The target is a DUF2508 domain-containing protein from Anaerobranca, possibly just one domain of it.

Target sequence: MKEILELSKQLQEAIKRRDQYELQANLVDKELFDAIYSKYLAEVEYINYIIKQAKALYDREDFHILRKKKNGRKIK

Starting antibody Fv, with heavy (HC) and light (LC) chains each numbered sequentially: VH: EVQLQESGPSLVKPSQTLSLTCSVTGDSITRLLLSWIRKFPGNKLEYMGYIDFYGITEYHPSLKSRISITRDTSKNQYYLQLNSVTTEDTATYYCASNANRVWGAGTTVTVSS VL: DIVLTQSPATLSVTPGDSVSLSCRASQSIFNALHWYQQKSHESPRLLIKYASELESGIPSRFSGSGSGTDFTLSINSVETEDFGMYFCQQSLETLRTFGGGTKLEIK

All structures and changes in binding described here are computed predictions, not measurements.

The first mutant combined HC Arg31Leu with LC Leu92Arg, and its predicted binding was much weaker than that of the starting design. HC Arg31 had hydrogen-bonded to the backbone of target Val28, while LC Leu92 had rested against target Leu11 and Ile51. The mutant could not be placed reliably, but a lost hydrogen bond and a charge on a hydrophobic patch are both plausible costs.

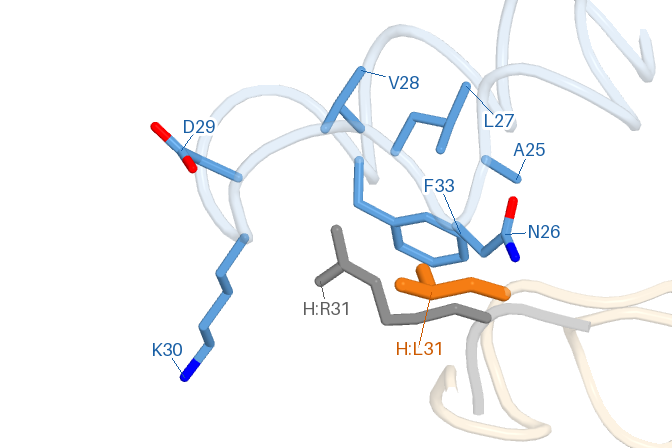
HC Arg31Leu overlaid on the earlier pose near target Asn26 and Val28, with the old side chain gray, the new one orange and target residues blue. Throughout, dashed lines are the polar contacts of just the one model drawn; some don't hold up in repeat predictions, and the text doesn't count them.

Pairing HC Arg31Leu with LC Arg96Tyr gave a poorer predicted binder. HC Leu31 touched target Asn26 and Phe33 but lost the bond to Val28. LC Tyr96 only grazed target Glu22, where arginine had formed salt bridges with Asp19 and Glu22. The milder loss suggests that LC Leu92Arg contributed to the first result.

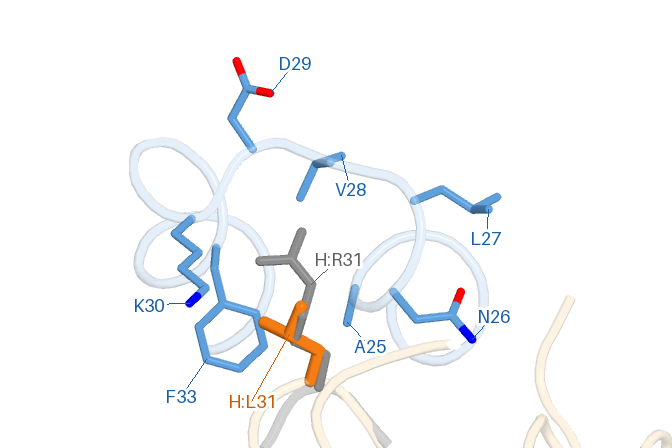
HC Arg31Leu beside target Asn26, Val28 and Phe33.

LC Arg96Glu alone weakened predicted binding. Glutamate removed a like-charge pairing with target Arg18, but gave up the salt bridges and found no stable contact. The acidic target residues Asp19 and Glu22 appear to matter more here than Arg18.

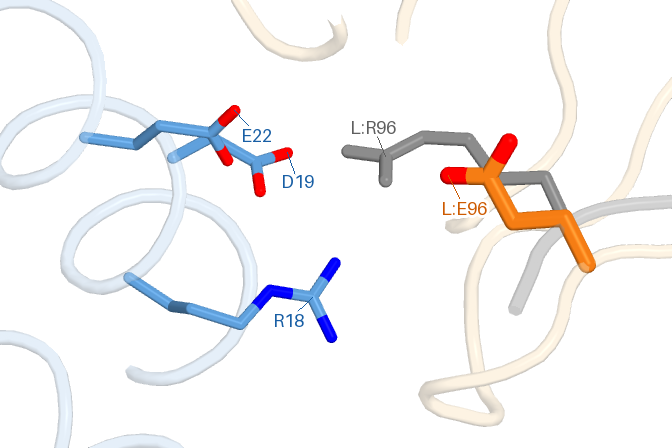
LC Arg96Glu with target Arg18, Asp19 and Glu22.

With HC Arg31Ile and HC Thr57Lys, predicted binding was weaker. Like leucine, HC Ile31 lay against target Asn26 and Phe33 without bonding to the Val28 backbone, and hydrophobic contact seems a poor substitute. Neither residue at HC 57 engaged the target steadily.

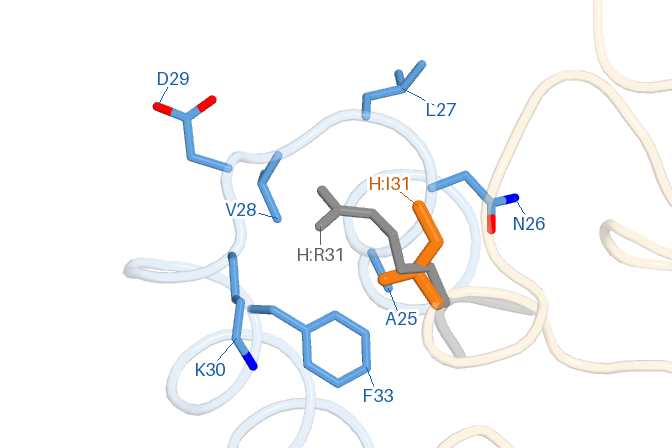
HC Arg31Ile near target Asn26, Val28 and Phe33.

The HC Tyr50Arg and HC Asp52Arg mutant was a poorer predicted binder. HC Arg50 made a new hydrogen bond to target Tyr40, but HC Arg52 only brushed Tyr37, to which aspartate had hydrogen-bonded. HC Ala99 and HC Arg101 also lost contacts with target Glu22 and Leu23, respectively, so the long side chains may have disturbed neighboring loops.

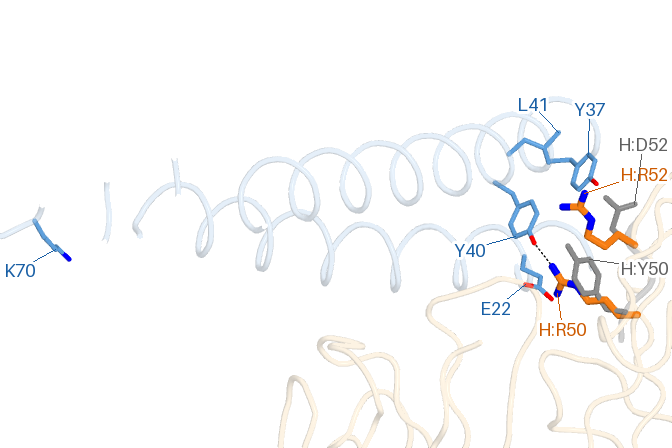
HC Tyr50Arg and HC Asp52Arg with target Glu22, Tyr37 and Tyr40.

HC Tyr54Lys with HC Ala99Ile strengthened predicted binding, and this mutant became the running best. HC Lys54 replaced tyrosine's hydrogen bond to target Asp34 with a salt bridge while staying against Tyr37. The larger HC Ile99 kept the backbone bond to target Glu22 and spread across Asp19, Glu22 and Leu23. Charge pairing, fuller packing or both could account for the gain.

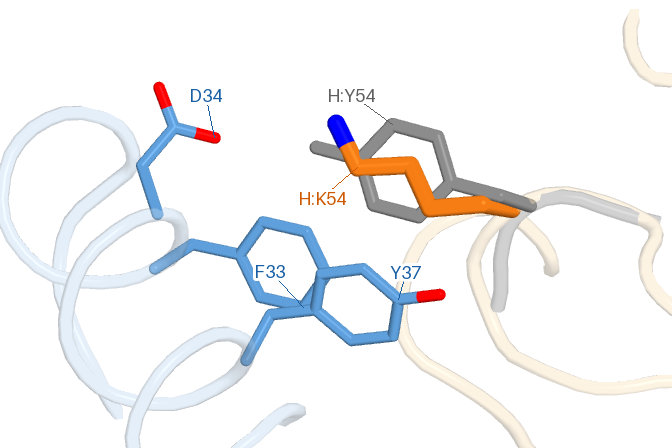
HC Tyr54Lys beside target Phe33, Asp34 and Tyr37.

Adding LC Glu53Thr and LC Glu93Lys made predicted binding far weaker, with no dependable pose. LC Glu53 had formed a salt bridge with target Lys16, which threonine cannot do. LC Glu93 had sat just within reach of target Arg18, which might repel a lysine.

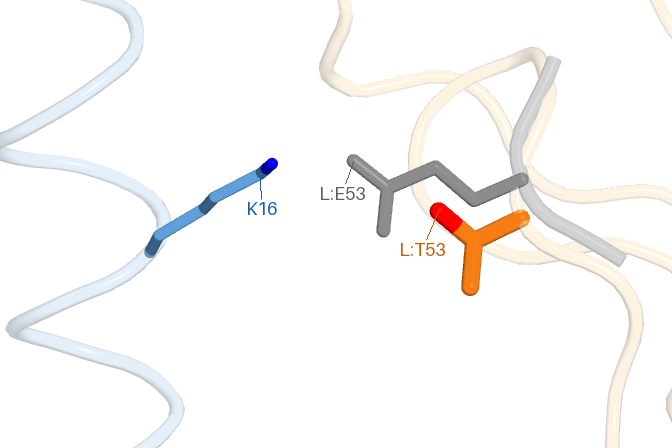
LC Glu53Thr overlaid on the earlier pose beside target Lys16.

LC Phe30Trp gave a better predicted binder and was carried forward as the running best. Tryptophan retained phenylalanine's contacts with target Ser8 and Leu11, reached Ala54 and hydrogen-bonded to Ser8. Its larger ring and NH donor apparently suit this partly polar, partly hydrophobic surface.

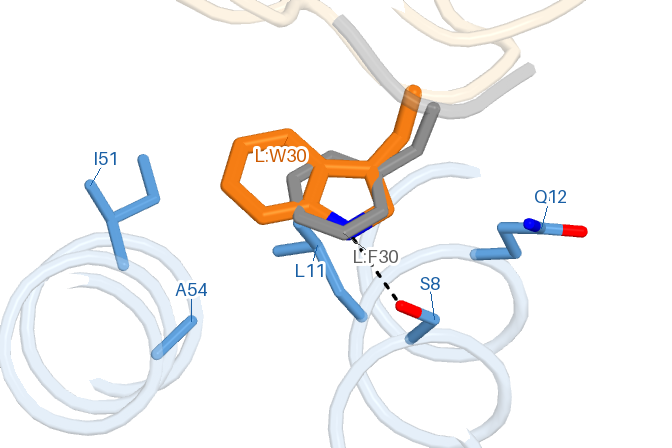
LC Phe30Trp among target Ser8, Leu11 and Ala54.

Predicted binding weakened with HC Phe53Trp and HC Asn98Glu. HC Trp53 touched the same target residues as phenylalanine (Glu22, Ala25, Phe33, Tyr37 and Tyr40), while neighboring HC Asp52 lost its bond to Tyr37. HC Glu98 exchanged contact with target Leu23 for a hydrogen bond to Asn26. Crowding by the ring or added negative charge near target Glu22 may have been responsible.

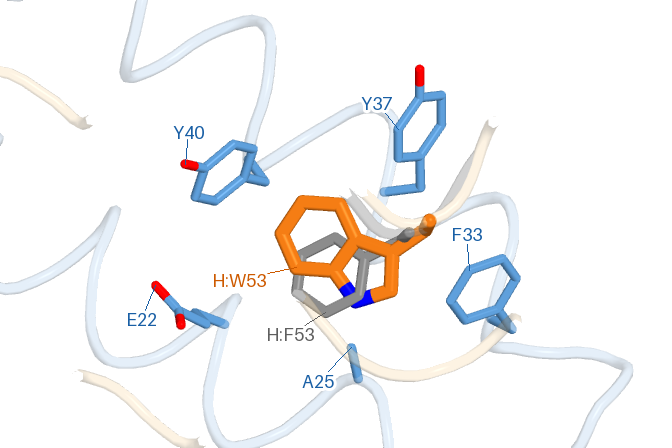
HC Phe53Trp among target Glu22, Ala25, Phe33, Tyr37 and Tyr40.

LC Tyr50Phe together with LC Leu92His produced a much poorer predicted binder whose position was uncertain. Phenylalanine lacks the hydroxyl with which LC Tyr50 could bond to target Asp19, and histidine is more polar than the leucine that had met target Leu11 and Ile51. Either could have been costly.

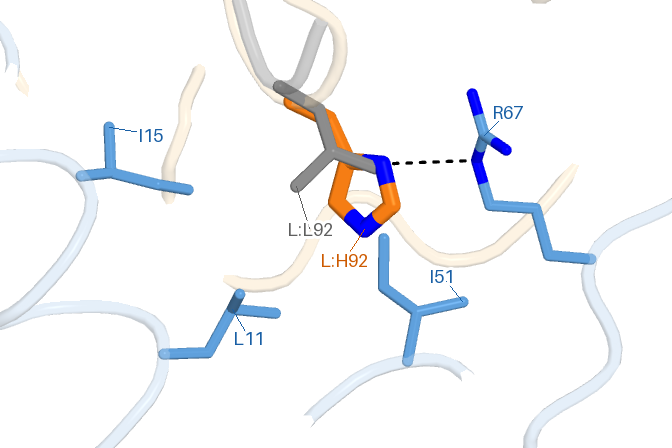
LC Leu92His near target Leu11, Ile15 and Ile51.

For HC Lys54Arg with HC Asn98Arg, predicted binding was weaker. HC Arg54 preserved lysine's contacts with target Asp34 and Tyr37, and HC Arg98 gained a salt bridge to Glu22 and a hydrogen bond to Tyr40. However, HC Phe53 lost target Tyr40 and HC Ile99 lost its backbone bond to Glu22, suggesting that the new interactions displaced existing ones.

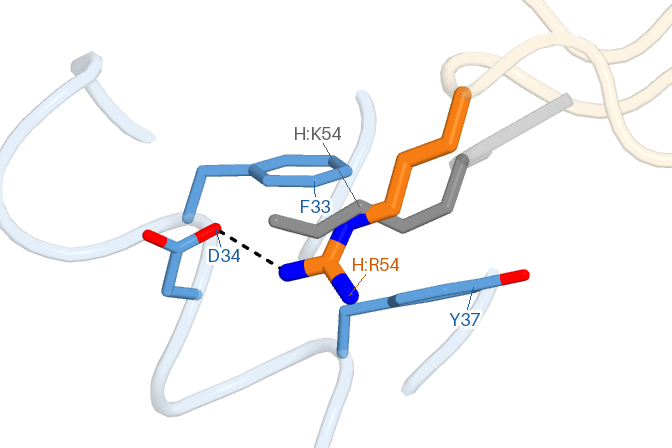
HC Lys54Arg with target Phe33, Asp34 and Tyr37.

LC Asn31Asp left predicted binding essentially unchanged and was not kept. The similarly sized aspartate lay against target Gln12 as asparagine had, and its charge found no partner.

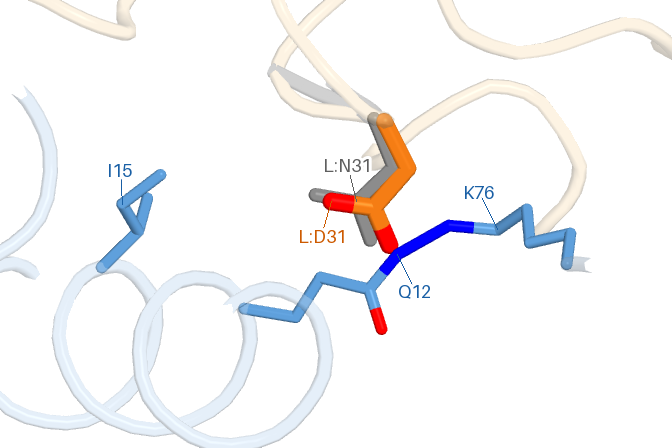
LC Asn31Asp near target Gln12 and Ile15.

Combining LC Ala32Pro and LC Tyr50Ile sharply weakened predicted binding and left the pose unresolved. LC Ala32 had touched target Ile15, and proline may have distorted its loop. Isoleucine cannot reproduce the hydrogen bond from LC Tyr50 to target Asp19.

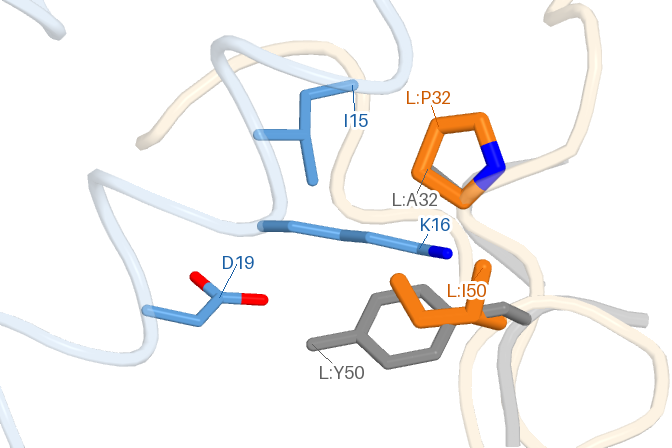
LC Ala32Pro and LC Tyr50Ile with target Ile15, Lys16 and Asp19.

HC Arg31Tyr plus LC Leu92Trp was a far poorer predicted binder, also without a reliable pose. The mutations removed the arginine that bonded to the target Val28 backbone and put a bulky ring where leucine had fitted against target Leu11 and Ile51. That hydrophobic patch may have little room to spare.

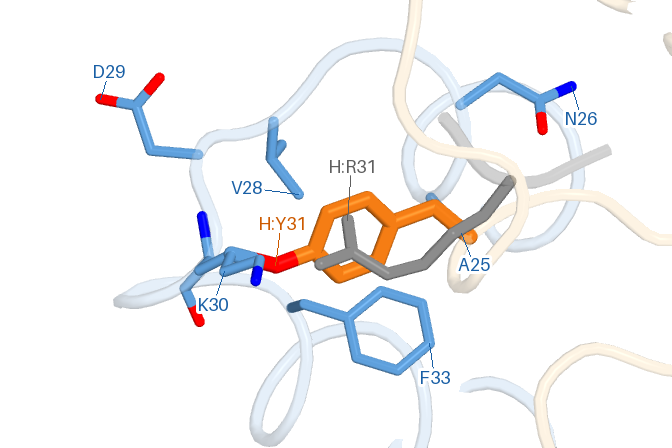
HC Arg31Tyr near target Asn26, Val28 and Phe33.

HC Ile56Leu made little difference to predicted binding, and the running best stood. Both isomers only skimmed target Tyr37, as expected for a position at the interface's edge.

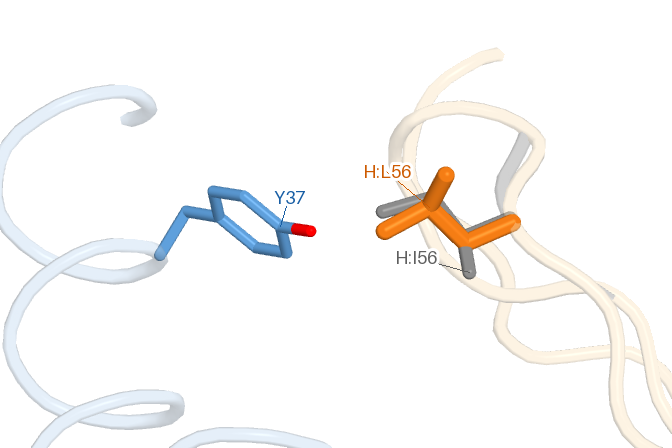
HC Ile56Leu beside target Tyr37.

With HC Asn98Leu and LC Glu93Gly, predicted binding was stronger, making this mutant the running best. LC Gly93 formed a backbone hydrogen bond to target Arg18, which glutamate had scarcely touched, and LC Thr94 reached target Val44. Glycine's flexibility may have let the loop settle closer. HC Leu98 lost asparagine's contact with target Leu23, and HC Ile99 lost its backbone bond to Glu22. The contacts show no benefit from leucine, though the mutations were not tested separately.

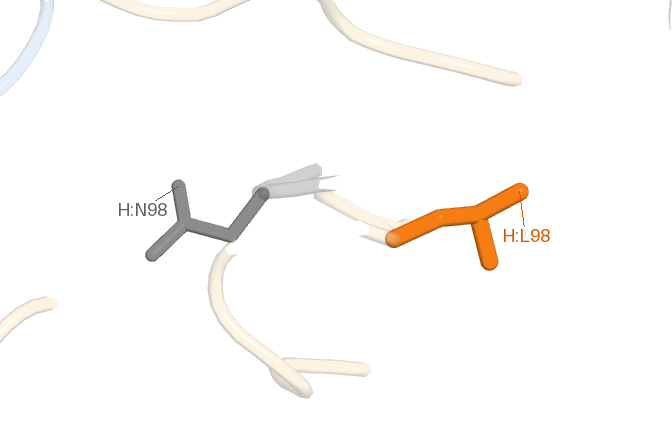
HC Asn98Leu, with the earlier binder overlaid on the new pose and no target residue close enough to draw.

HC Arg31Tyr with LC Ser91Tyr yielded a poorer predicted binder. HC Tyr31 lay against target Lys30 and Phe33, forfeiting arginine's bonds to the Ala25 and Val28 backbone. LC Tyr91 kept serine's backbone bond to target Arg18, packed against Arg18 and Asp19 and hydrogen-bonded to Glu22, yet the pair still lost ground. Because HC Tyr31 allowed a pose here, LC Leu92Trp probably contributed to the earlier, larger loss.

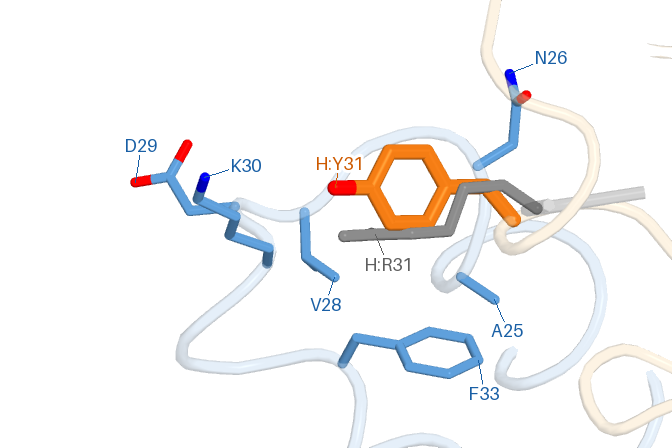
HC Arg31Tyr with target Ala25, Val28, Lys30 and Phe33.

The best design overall carried HC Tyr54Lys, Asn98Leu and Ala99Ile with LC Phe30Trp and Glu93Gly. Its interface was confidently modelled, and its predicted binding was much stronger than that of the starting design.

Final sequences: VH: EVQLQESGPSLVKPSQTLSLTCSVTGDSITRLLLSWIRKFPGNKLEYMGYIDFKGITEYHPSLKSRISITRDTSKNQYYLQLNSVTTEDTATYYCASLINRVWGAGTTVTVSS VL: DIVLTQSPATLSVTPGDSVSLSCRASQSIWNALHWYQQKSHESPRLLIKYASELESGIPSRFSGSGSGTDFTLSINSVETEDFGMYFCQQSLGTLRTFGGGTKLEIK

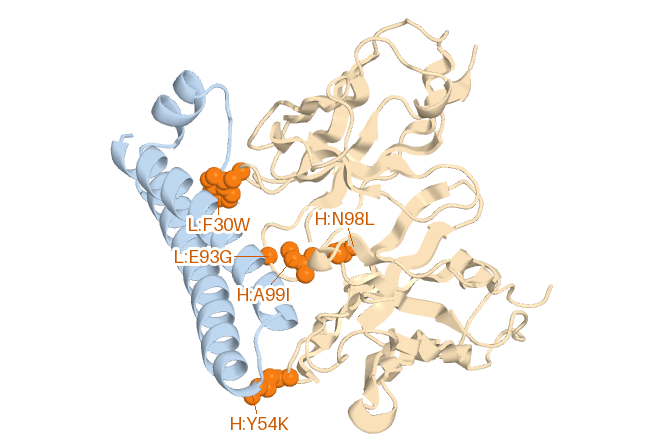
The final complex, with the target pale blue, the binder pale orange and side chains that differ from the start as orange spheres.

The predictions favor matching the target's exposed charges: LC Arg96 for Glu22, HC Lys54 for Asp34 and LC Glu53 for Lys16. They favor hydrogen bonds from HC Arg31 to the backbone around target Val28, HC Asp52 to Tyr37 and LC Tyr50 to Asp19, with the LC 91–93 backbone holding target Arg18, perhaps helped by glycine at 93. For packing, they favor LC Trp30 by target Ser8, Leu11 and Ala54, LC Leu92 by Ile51, HC Phe53 by Phe33 and Tyr37, and HC Ile99 by Glu22 and Leu23. LC 31 and HC 56 tolerated conservative swaps.

The predictions argue against hydrophobic replacements at HC 31, charged side chains at HC 98, an acid at LC 96, polar or bulky residues at LC 92 and removal of the LC Tyr50 hydroxyl. Only the LC Trp30 and LC Arg96 preferences were isolated by single mutations, so the others remain inferences from paired changes.